# Fitting a nanobody to a helix face of lumazine synthase

The surface this nanobody covers is mostly one face of a helix, flanked by loops, on 6,7-dimethyl-8-ribityllumazine synthase from Peronosporaceae. Small polar side chains sit along its middle, with charged ones around them.

Target sequence: MPGEIKQHALDALSSRKTDGKGLRVAIVHAKWNAEVVNSLVSAAKTELLRAGVAERDVVVADVSGAYELPYAASRLISSQKLDAVICVGTLIKGDTMHFEYICEAVSQGIMRVQLDTGVPVLFGVLTVLNEQQAKDRAGLSDKGHNHGTEWAQTAVEMARLREATLKGGCPMRPHEQLPYHSLTSCPFFTVSTWLHIATLGALGFVAASVAKKLA

Starting nanobody: QVQLQESGGGLVQAGGSLRLSCAKSGRTAKIVLMGWFRQAPGKEREFVAAIFWKGGSTNYADSVKGRFTILRDKGMNTAYLQMNSLEPEDTAVYYCAADIVLPGRTGIELFWGQGTQVTVSS

Predicted complex (target, then binder):
Amino acid sequence: MPGEIKQHALDALSSRKTDGKGLRVAIVHAKWNAEVVNSLVSAAKTELLRAGVAERDVVVADVSGAYELPYAASRLISSQKLDAVICVGTLIKGDTMHFEYICEAVSQGIMRVQLDTGVPVLFGVLTVLNEQQAKDRAGLSDKGHNHGTEWAQTAVEMARLREATLKGGCPMRPHEQLPYHSLTSCPFFTVSTWLHIATLGALGFVAASVAKKLA
Amino acid sequence: QVQLQESGGGLVQAGGSLRLSCAKSGRTAKIVLMGWFRQAPGKEREFVAAIFWKGGSTNYADSVKGRFTILRDKGMNTAYLQMNSLEPEDTAVYYCAADIVLPGRTGIELFWGQGTQVTVSS
């Protein structure tokens, strides 16, 4: 079967899902509900380190509130090479008059950034009914665990999925399971396109720059 | 001022035990997490163990699970790393690390201890 090479890449993914070595991951977090958010961020960072992400490759940044998370994730992705972003925040019903609108906007904004950029963006935003629920999910009570750990584990898994599918996604491979084998369905599908990309790649390097707006 | 004061390192035979301690100074700064990293000669610094201050949950590197135990004494602002069944591969400089919220700040900041040598002879 022509998929044997693709199956080996997917099998290798299963063995690497927990291996964070060589990944660069950003954590961008809101300042609201700081006790909860700080605990979530600390847990996520610790789990990335345990998984093998180097300390220098864990980028931490803050923003005013959860509404700013999708924009910050988008800007961090476009300004440097990231393998995943974890957006961390806490929204408690009753903190604002428009709790449901903010939750919707943040949730959809984060999904859009992920799909538009091809970089995993984890929705690490608690959307809870009261403060105790937030504390329980942030490891601040006797009963709960810290969801930040799970978000970091997912970030590593998704970064490895992206890596595996990019490596196995040679633009000219005819047995990729695309609905149509068209040169237009592959980003590097024409001889002209390949020559143009190779020329630009050989001639230029655009240094990523990050506009650091720390609050 | 926040400082992390470490103690407890030294030389031990394989199979032996050591206990490291790390105490935070600074009364008003709040600990979110304390733990240890280690760095062997020629290697990158790697995570060892951490404990979350309020909830008490722990996280360990796979290489030390079952042999090392991290504990905290909230009253003394001190974490302990009990290292049992030590192996020559555990030889490294051990660094205490903490995520701390300084007074007047909203985010965590990472602080490091000075490092303590642990040498396990075969």

The helix face runs from the target's E35 through N38, S42, K45 and T46 to R50. All three of the binder's CDR loops reach it, as does part of the framework. Numbering is sequential along each chain and follows no antibody scheme.

Every structure and change in binding here is computed, not measured. Each design adds mutations to the working design, the best one so far, and is compared with it.

## Design 1: F52D

The binder's F52, in CDR2, rests against the target's S42 and A43. Does F52D improve recognition of the target?

Prediction: No, recognition becomes far worse.

The binder shifts, and D52 only grazes the target's N146. A short, charged side chain probably cannot replace the ring's packing.

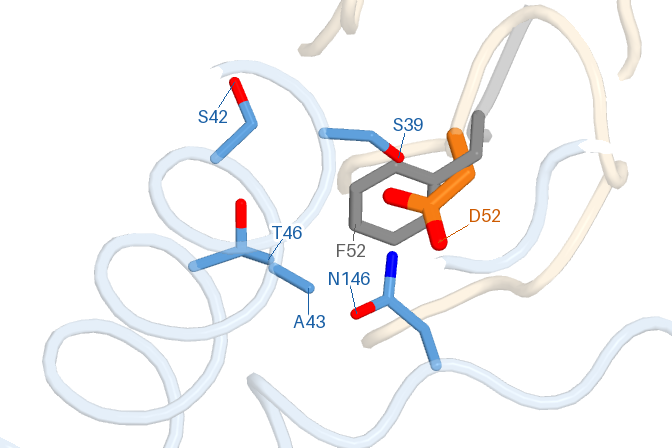
F52D near the target's S42, A43 and N146, with the old side chain gray, the new one orange and target residues blue. In every panel, a dashed line is a polar contact in that particular model; a bond that most other predictions lack is treated as absent in the text.

## Design 2: N59D, D99E and L110S

In CDR2, N59 lies against the target's T46 and R50 and hydrogen-bonds to E47. In CDR3, D99 hydrogen-bonds to the target's S42 and forms a salt bridge with K45, while L110 brushes K45 and E55. Would you expect N59D, D99E and L110S to destabilise the complex?

Prediction: Yes, it is likely to be much less stable.

No reliable binding arrangement emerges. D59 might repel the target's E47, but this design cannot separate the mutations.

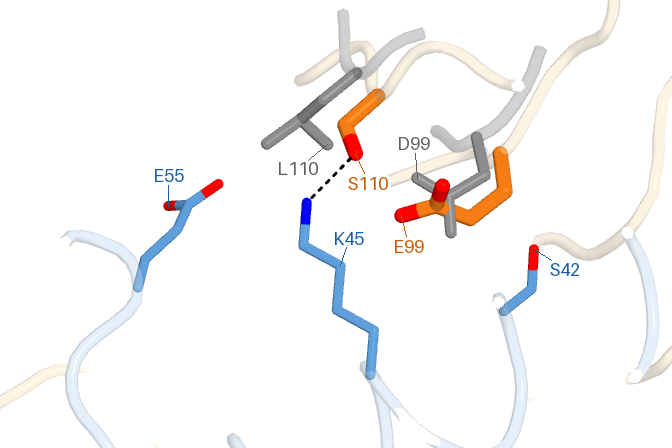
D99E and L110S beside the target's S42, K45 and E55.

## Design 3: K54F, I108S and L110Q

The binder's K54, in CDR2, pairs with the target's E35 and leans on L140. In CDR3, I108 covers the target's N38, V41 and S42, and L110 makes only slight contact. Is there any binding benefit from K54F, I108S and L110Q?

Prediction: None. Together they are a serious liability.

The binder's placement becomes uncertain. Giving up both a salt bridge and hydrophobic bulk is a plausible cause.

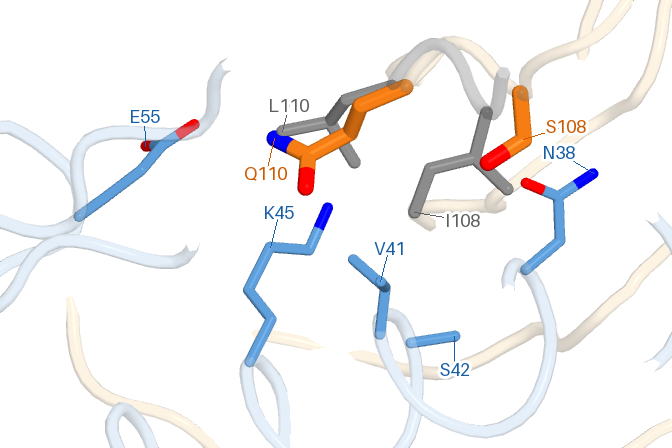
I108S and L110Q overlaid on the earlier pose, with the target's N38, V41, S42, K45 and E55.

## Design 4: G55K and V101F

G55 in CDR2 just reaches the target's G139, and V101 in CDR3 just reaches its N38. Imagine the working design with only G55K and V101F added. How would its affinity compare?

Prediction: Much lower affinity.

The model cannot place this binder with confidence. Both side chains grow considerably, so crowding is possible, though the light original contacts explain little.

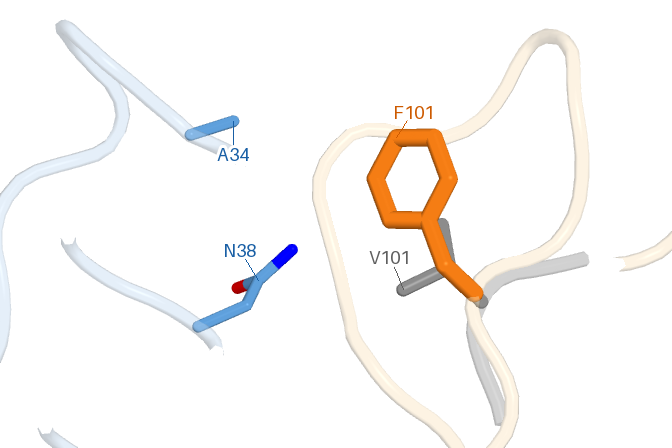
V101F overlaid on the earlier pose, near the target's A34 and N38.

## Design 5: D99E and I108Y

The binder's D99 holds the target's S42 and K45, and I108 sits over N38, V41 and S42. Is binding preserved with D99E and I108Y?

Prediction: No, it is sharply reduced.

There is no dependable pose to inspect. Both replacements are longer, and either could fit poorly against the helix.

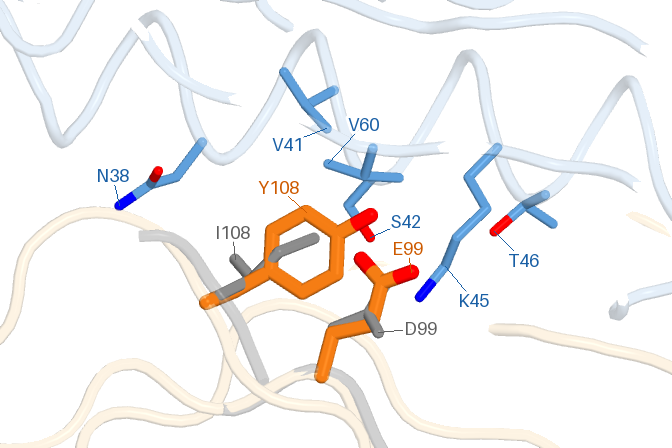
I108Y and D99E overlaid on the earlier pose, with the target's N38, V41, S42 and K45.

## Design 6: D99E

Here only the binder's D99, partner of the target's S42 and K45, changes. Does D99E alone improve recognition?

Prediction: No, recognition worsens greatly.

The charge is unchanged, yet no convincing pose appears. The extra methylene probably misplaces the carboxylate. This mutation could by itself account for designs 2 and 5, so they say little about their other mutations.

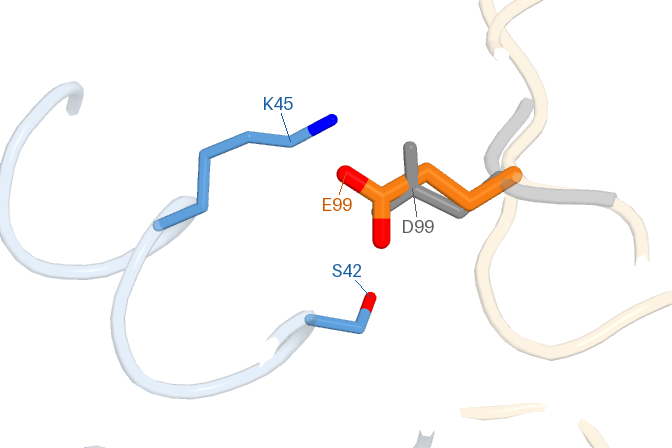
D99E overlaid on the earlier pose, beside the target's S42 and K45.

## Design 7: V32H

V32, in CDR1, sits against the target's N38. Would you expect V32H to destabilise the complex?

Prediction: Yes, it is likely to be strongly destabilised.

The binder finds no clear position. A polar ring may be too large for the space that valine fills.

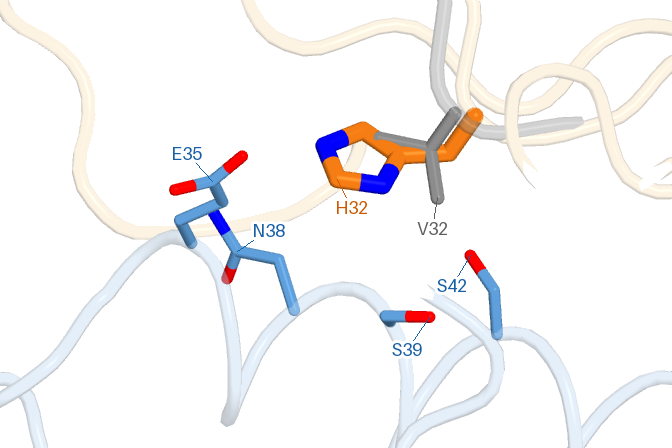
V32H near the target's E35, N38, S39 and S42.

## Design 8: V32L, L33G and V101F

The binder's V32 contacts the target's N38, its CDR1 neighbour L33 contacts T46, and V101 skims N38. Do V32L, L33G and V101F bring any binding benefit?

Prediction: No, they carry a heavy cost.

The pose is unresolved. Added bulk near the target's N38 would fit with designs 4 and 7, but losing the binder's L33 side chain could also matter.

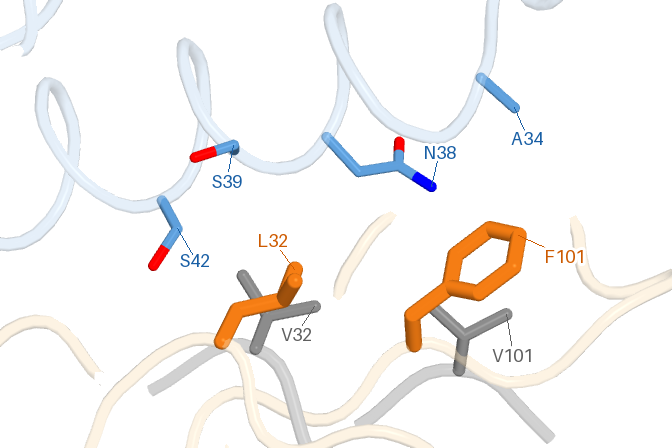
V32L and V101F near the target's A34, N38, S39 and S42.

## Design 9: F52D and I108E

The binder's F52 and I108 both make hydrophobic contacts around the target's S42. Picture a version differing only by F52D and I108E. How would its affinity compare?

Prediction: Far below that of the working design.

No trustworthy pose results. F52D is already damaging alone, so the effect of I108E remains unknown.

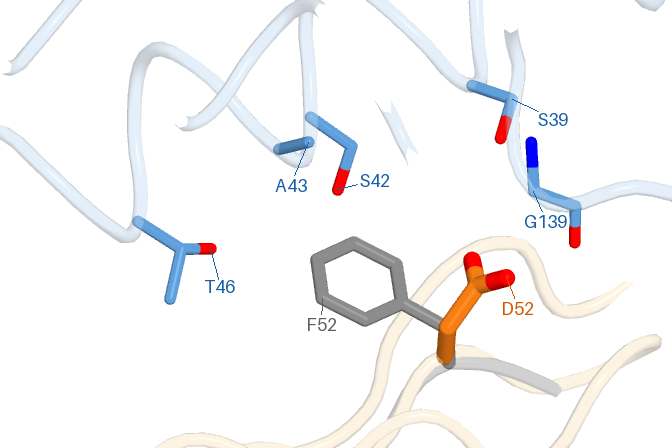
F52D overlaid on the earlier pose, with the target's S39, S42, A43 and T46.

## Design 10: F52Y

F52Y adds a hydroxyl to the binder's ring that lies on the target's S42 and A43. Is binding preserved?

Prediction: No, it falls steeply.

Even this small addition leaves the pose in doubt. The site may not comfortably hold a longer, rigid side chain.

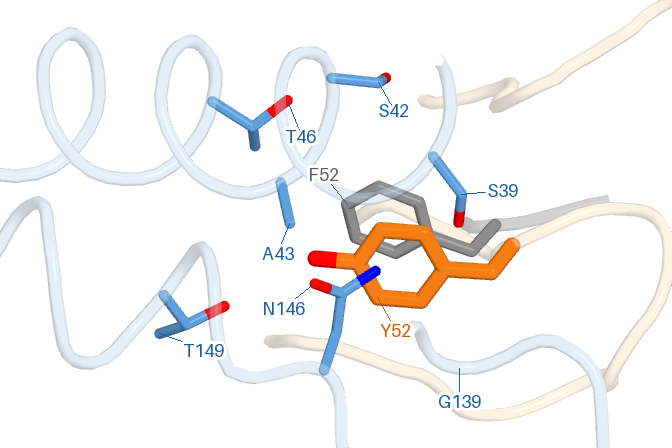
F52Y among the target's S42, A43, G139, N146 and T149.

## Design 11: L110T

The binder's L110 makes only glancing contact with the target's K45 and E55. Does L110T improve recognition?

Prediction: Yes, recognition improves greatly.

T110 hydrogen-bonds to the target's K45. A small hydroxyl side chain seems to suit this charged patch better than leucine does. Serine and glutamine appeared here only alongside other mutations, so neither had a clean test. L110T joins the working design.

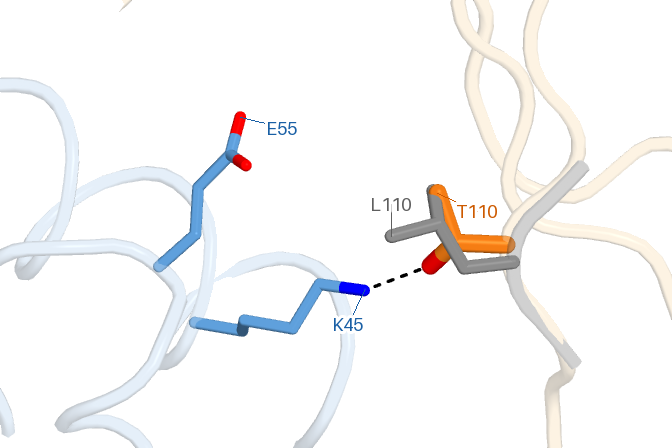
L110T beside the target's K45 and E55.

## Design 12: F52Q and T106N

The binder's F52 starts out against the target's S42 and A43, while T106, in CDR3, makes a backbone hydrogen bond to N38. Would you expect F52Q and T106N to destabilise the complex?

Prediction: No, the complex is likely stabilised.

Q52 lies against the target's N146 and hydrogen-bonds to it. N106 keeps the backbone bond and adds contact with the target's K31. The binder's G55 and S57 also gain hydrogen bonds to the backbone of the target's G139 and G144, respectively.

Neutral, flexible glutamine may engage this loop in a way aspartate and tyrosine cannot, though the gain belongs to the pair. Both mutations carry forward.

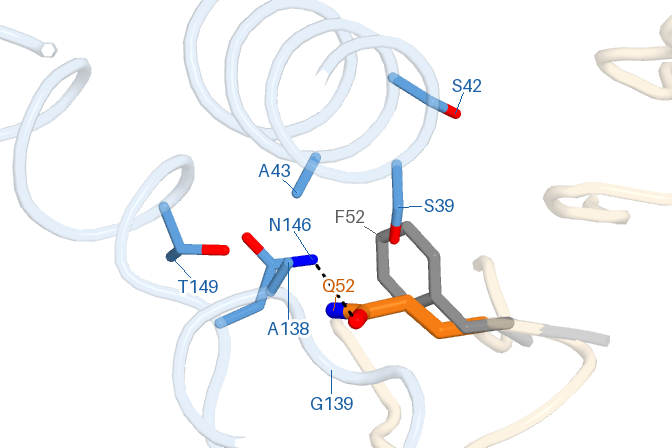
F52Q with the target's S42, A43, G139 and N146.

## Design 13: D99K, G107K and I108L

In CDR3, D99 engages the target's S42 and K45, G107 skims N38, and I108 rests on N38 and S42. Is there any benefit from D99K, G107K and I108L?

Prediction: None. Binding suffers badly.

The binder has no well-defined placement. K99 would swap a salt bridge for a like charge near the target's K45, which may contribute.

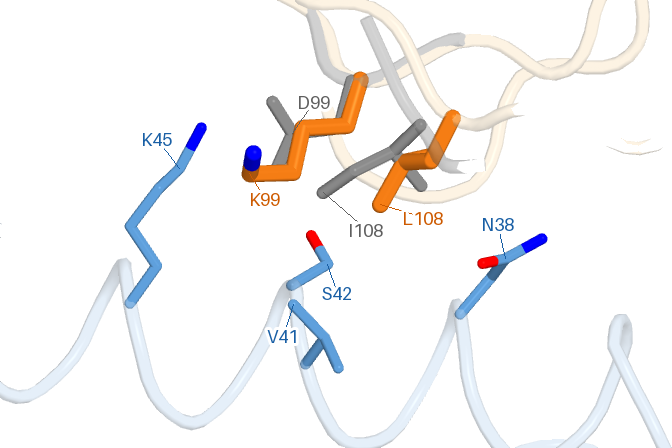
D99K and I108L overlaid on the earlier pose, with the target's N38, V41, S42 and K45.

## Design 14: Q52Y and V101T

The binder's Q52 hydrogen-bonds to the target's N146, and V101 lightly touches N38. Imagine changing only these, to Q52Y and V101T. How would affinity compare?

Prediction: Much lower than the working design's.

Y52 contacts the target's A43 and hydrogen-bonds to T149, while T101 settles against N38. However, the bond to N146 goes, as does the backbone bond between the binder's G55 and the target's G139. The binder's K54 also ends up near the like-charged K135 of the target. Tyrosine may be disturbing CDR2's fit, consistent with design 10.

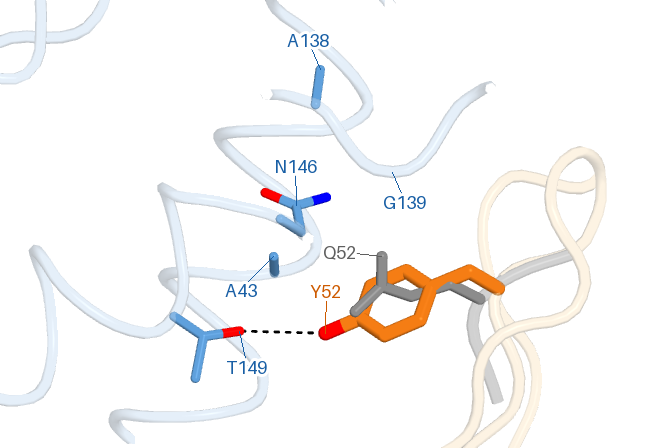
Q52Y with the target's A43, G139, N146 and T149.

## Design 15: N106W and I108S

The binder's N106 touches the target's K31 and bonds to N38 through its backbone, while I108 covers N38 and S42. Is binding preserved with N106W and I108S?

Prediction: No, it is reduced.

W106 keeps the backbone bond and spreads across the target's H29, A30, K31, A34 and D62. But S108 hardly reaches the helix, and the binder's L33 loses the target's T46. Extra contact at the edge apparently does not repay the loss of central packing.

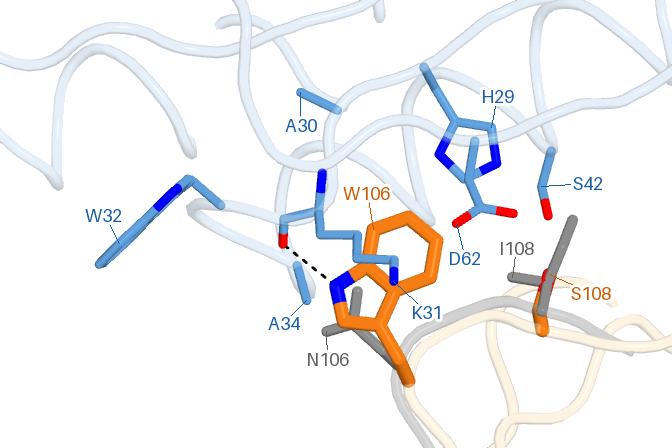
N106W and I108S with the target's H29, K31, A34, S42 and D62.

## Design 16: L33E, D99F and P103K

The binder's L33 rests on the target's T46, D99 engages S42 and K45, and P103, in CDR3, has no lasting contact. Do L33E, D99F and P103K improve recognition?

Prediction: No, recognition is about the same.

E33 hydrogen-bonds to the target's S42 and T46, F99 lies across S42, K45 and T46, and K103 finds no steady partner. These new contacts may offset the lost salt bridge, suggesting that position 99 need not be acidic. The working design is unchanged.

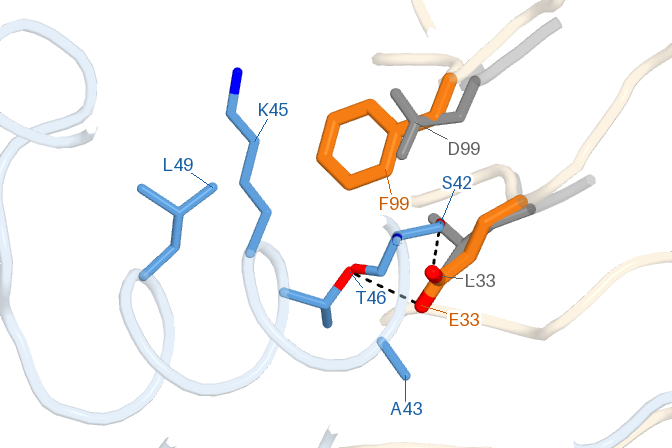
D99F and L33E beside the target's S42, K45 and T46.

## Design 17: S57G, D99H and G107S

The binder's S57 hydrogen-bonds to the backbone of the target's G144, D99 engages S42 and K45, and G107 brushes N38. Would you expect S57G, D99H and G107S to destabilise the complex?

Prediction: No, it is likely to be more stable.

H99 lies against the target's S42 and K45 and hydrogen-bonds to T46 and the backbone of S42. S107 bonds to the target's H29, while G57 loses steady contact. In the binder, N59 trades its bond to the target's E47 for one to R50, which the backbone of Y60 also engages.

Histidine may suit this spot by combining ring packing with hydrogen bonding, although no mutation is isolated. All three are kept.

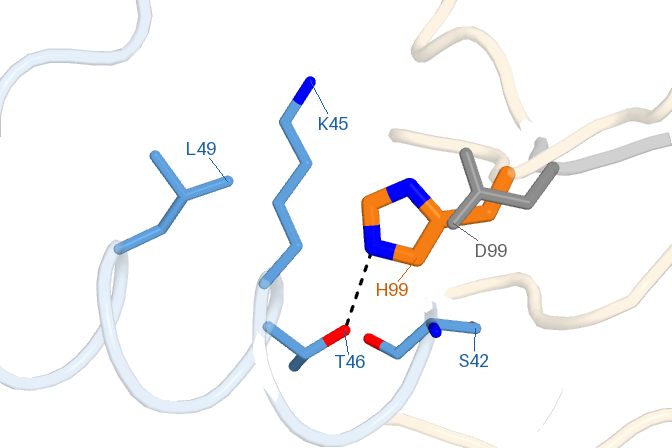
D99H with the target's S42, K45, T46 and L49.

## What this target wants

Design 17 is the best overall, carrying F52Q, S57G, D99H, T106N, G107S and L110T. Its modelled interface is confident, and it is predicted to bind far better than the starting nanobody.

Final sequence: QVQLQESGGGLVQAGGSLRLSCAKSGRTAKIVLMGWFRQAPGKEREFVAAIQWKGGGTNYADSVKGRFTILRDKGMNTAYLQMNSLEPEDTAVYYCAAHIVLPGRNSIETFWGQGTQVTVSS

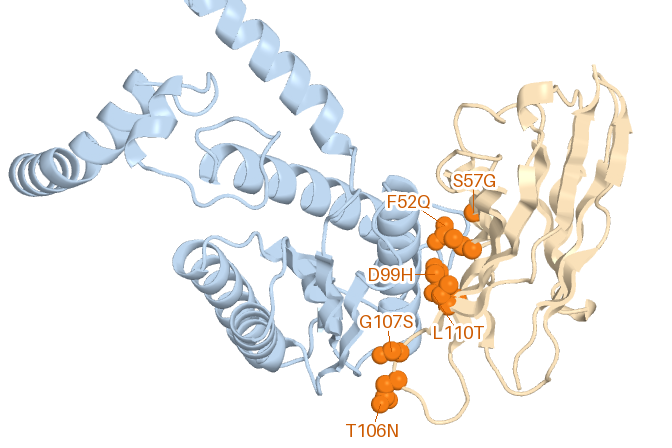
The final complex, with the target pale blue, the binder pale orange and side chains that differ from the start as orange spheres.

At the centre, the predictions favor compact hydrophobic side chains at the binder's positions 32 and 108, covering the helix around the target's S42. Position 99 accepts aspartate or, alongside other mutations, a ring, with histidine in the best design. The clearest single gain is threonine at 110, hydrogen-bonding to the target's K45.

Around that centre, they favor neutral polar residues: the binder's Q52 for the target's N146, N106 for K31 and S107 for H29, each introduced with other mutations. The binder's K54 keeps its salt bridge to the target's E35, and framework residues F37 and F47 rest on the target's L49 and R50.

The predictions argue against aspartate or tyrosine at binder position 52, histidine at 32 and glutamate at 99. Serine at 108 and phenylalanine at 101 also look risky, though only from combined changes. Chemical similarity is a poor guide here, since D99E and F52Y are both computed to weaken binding severely.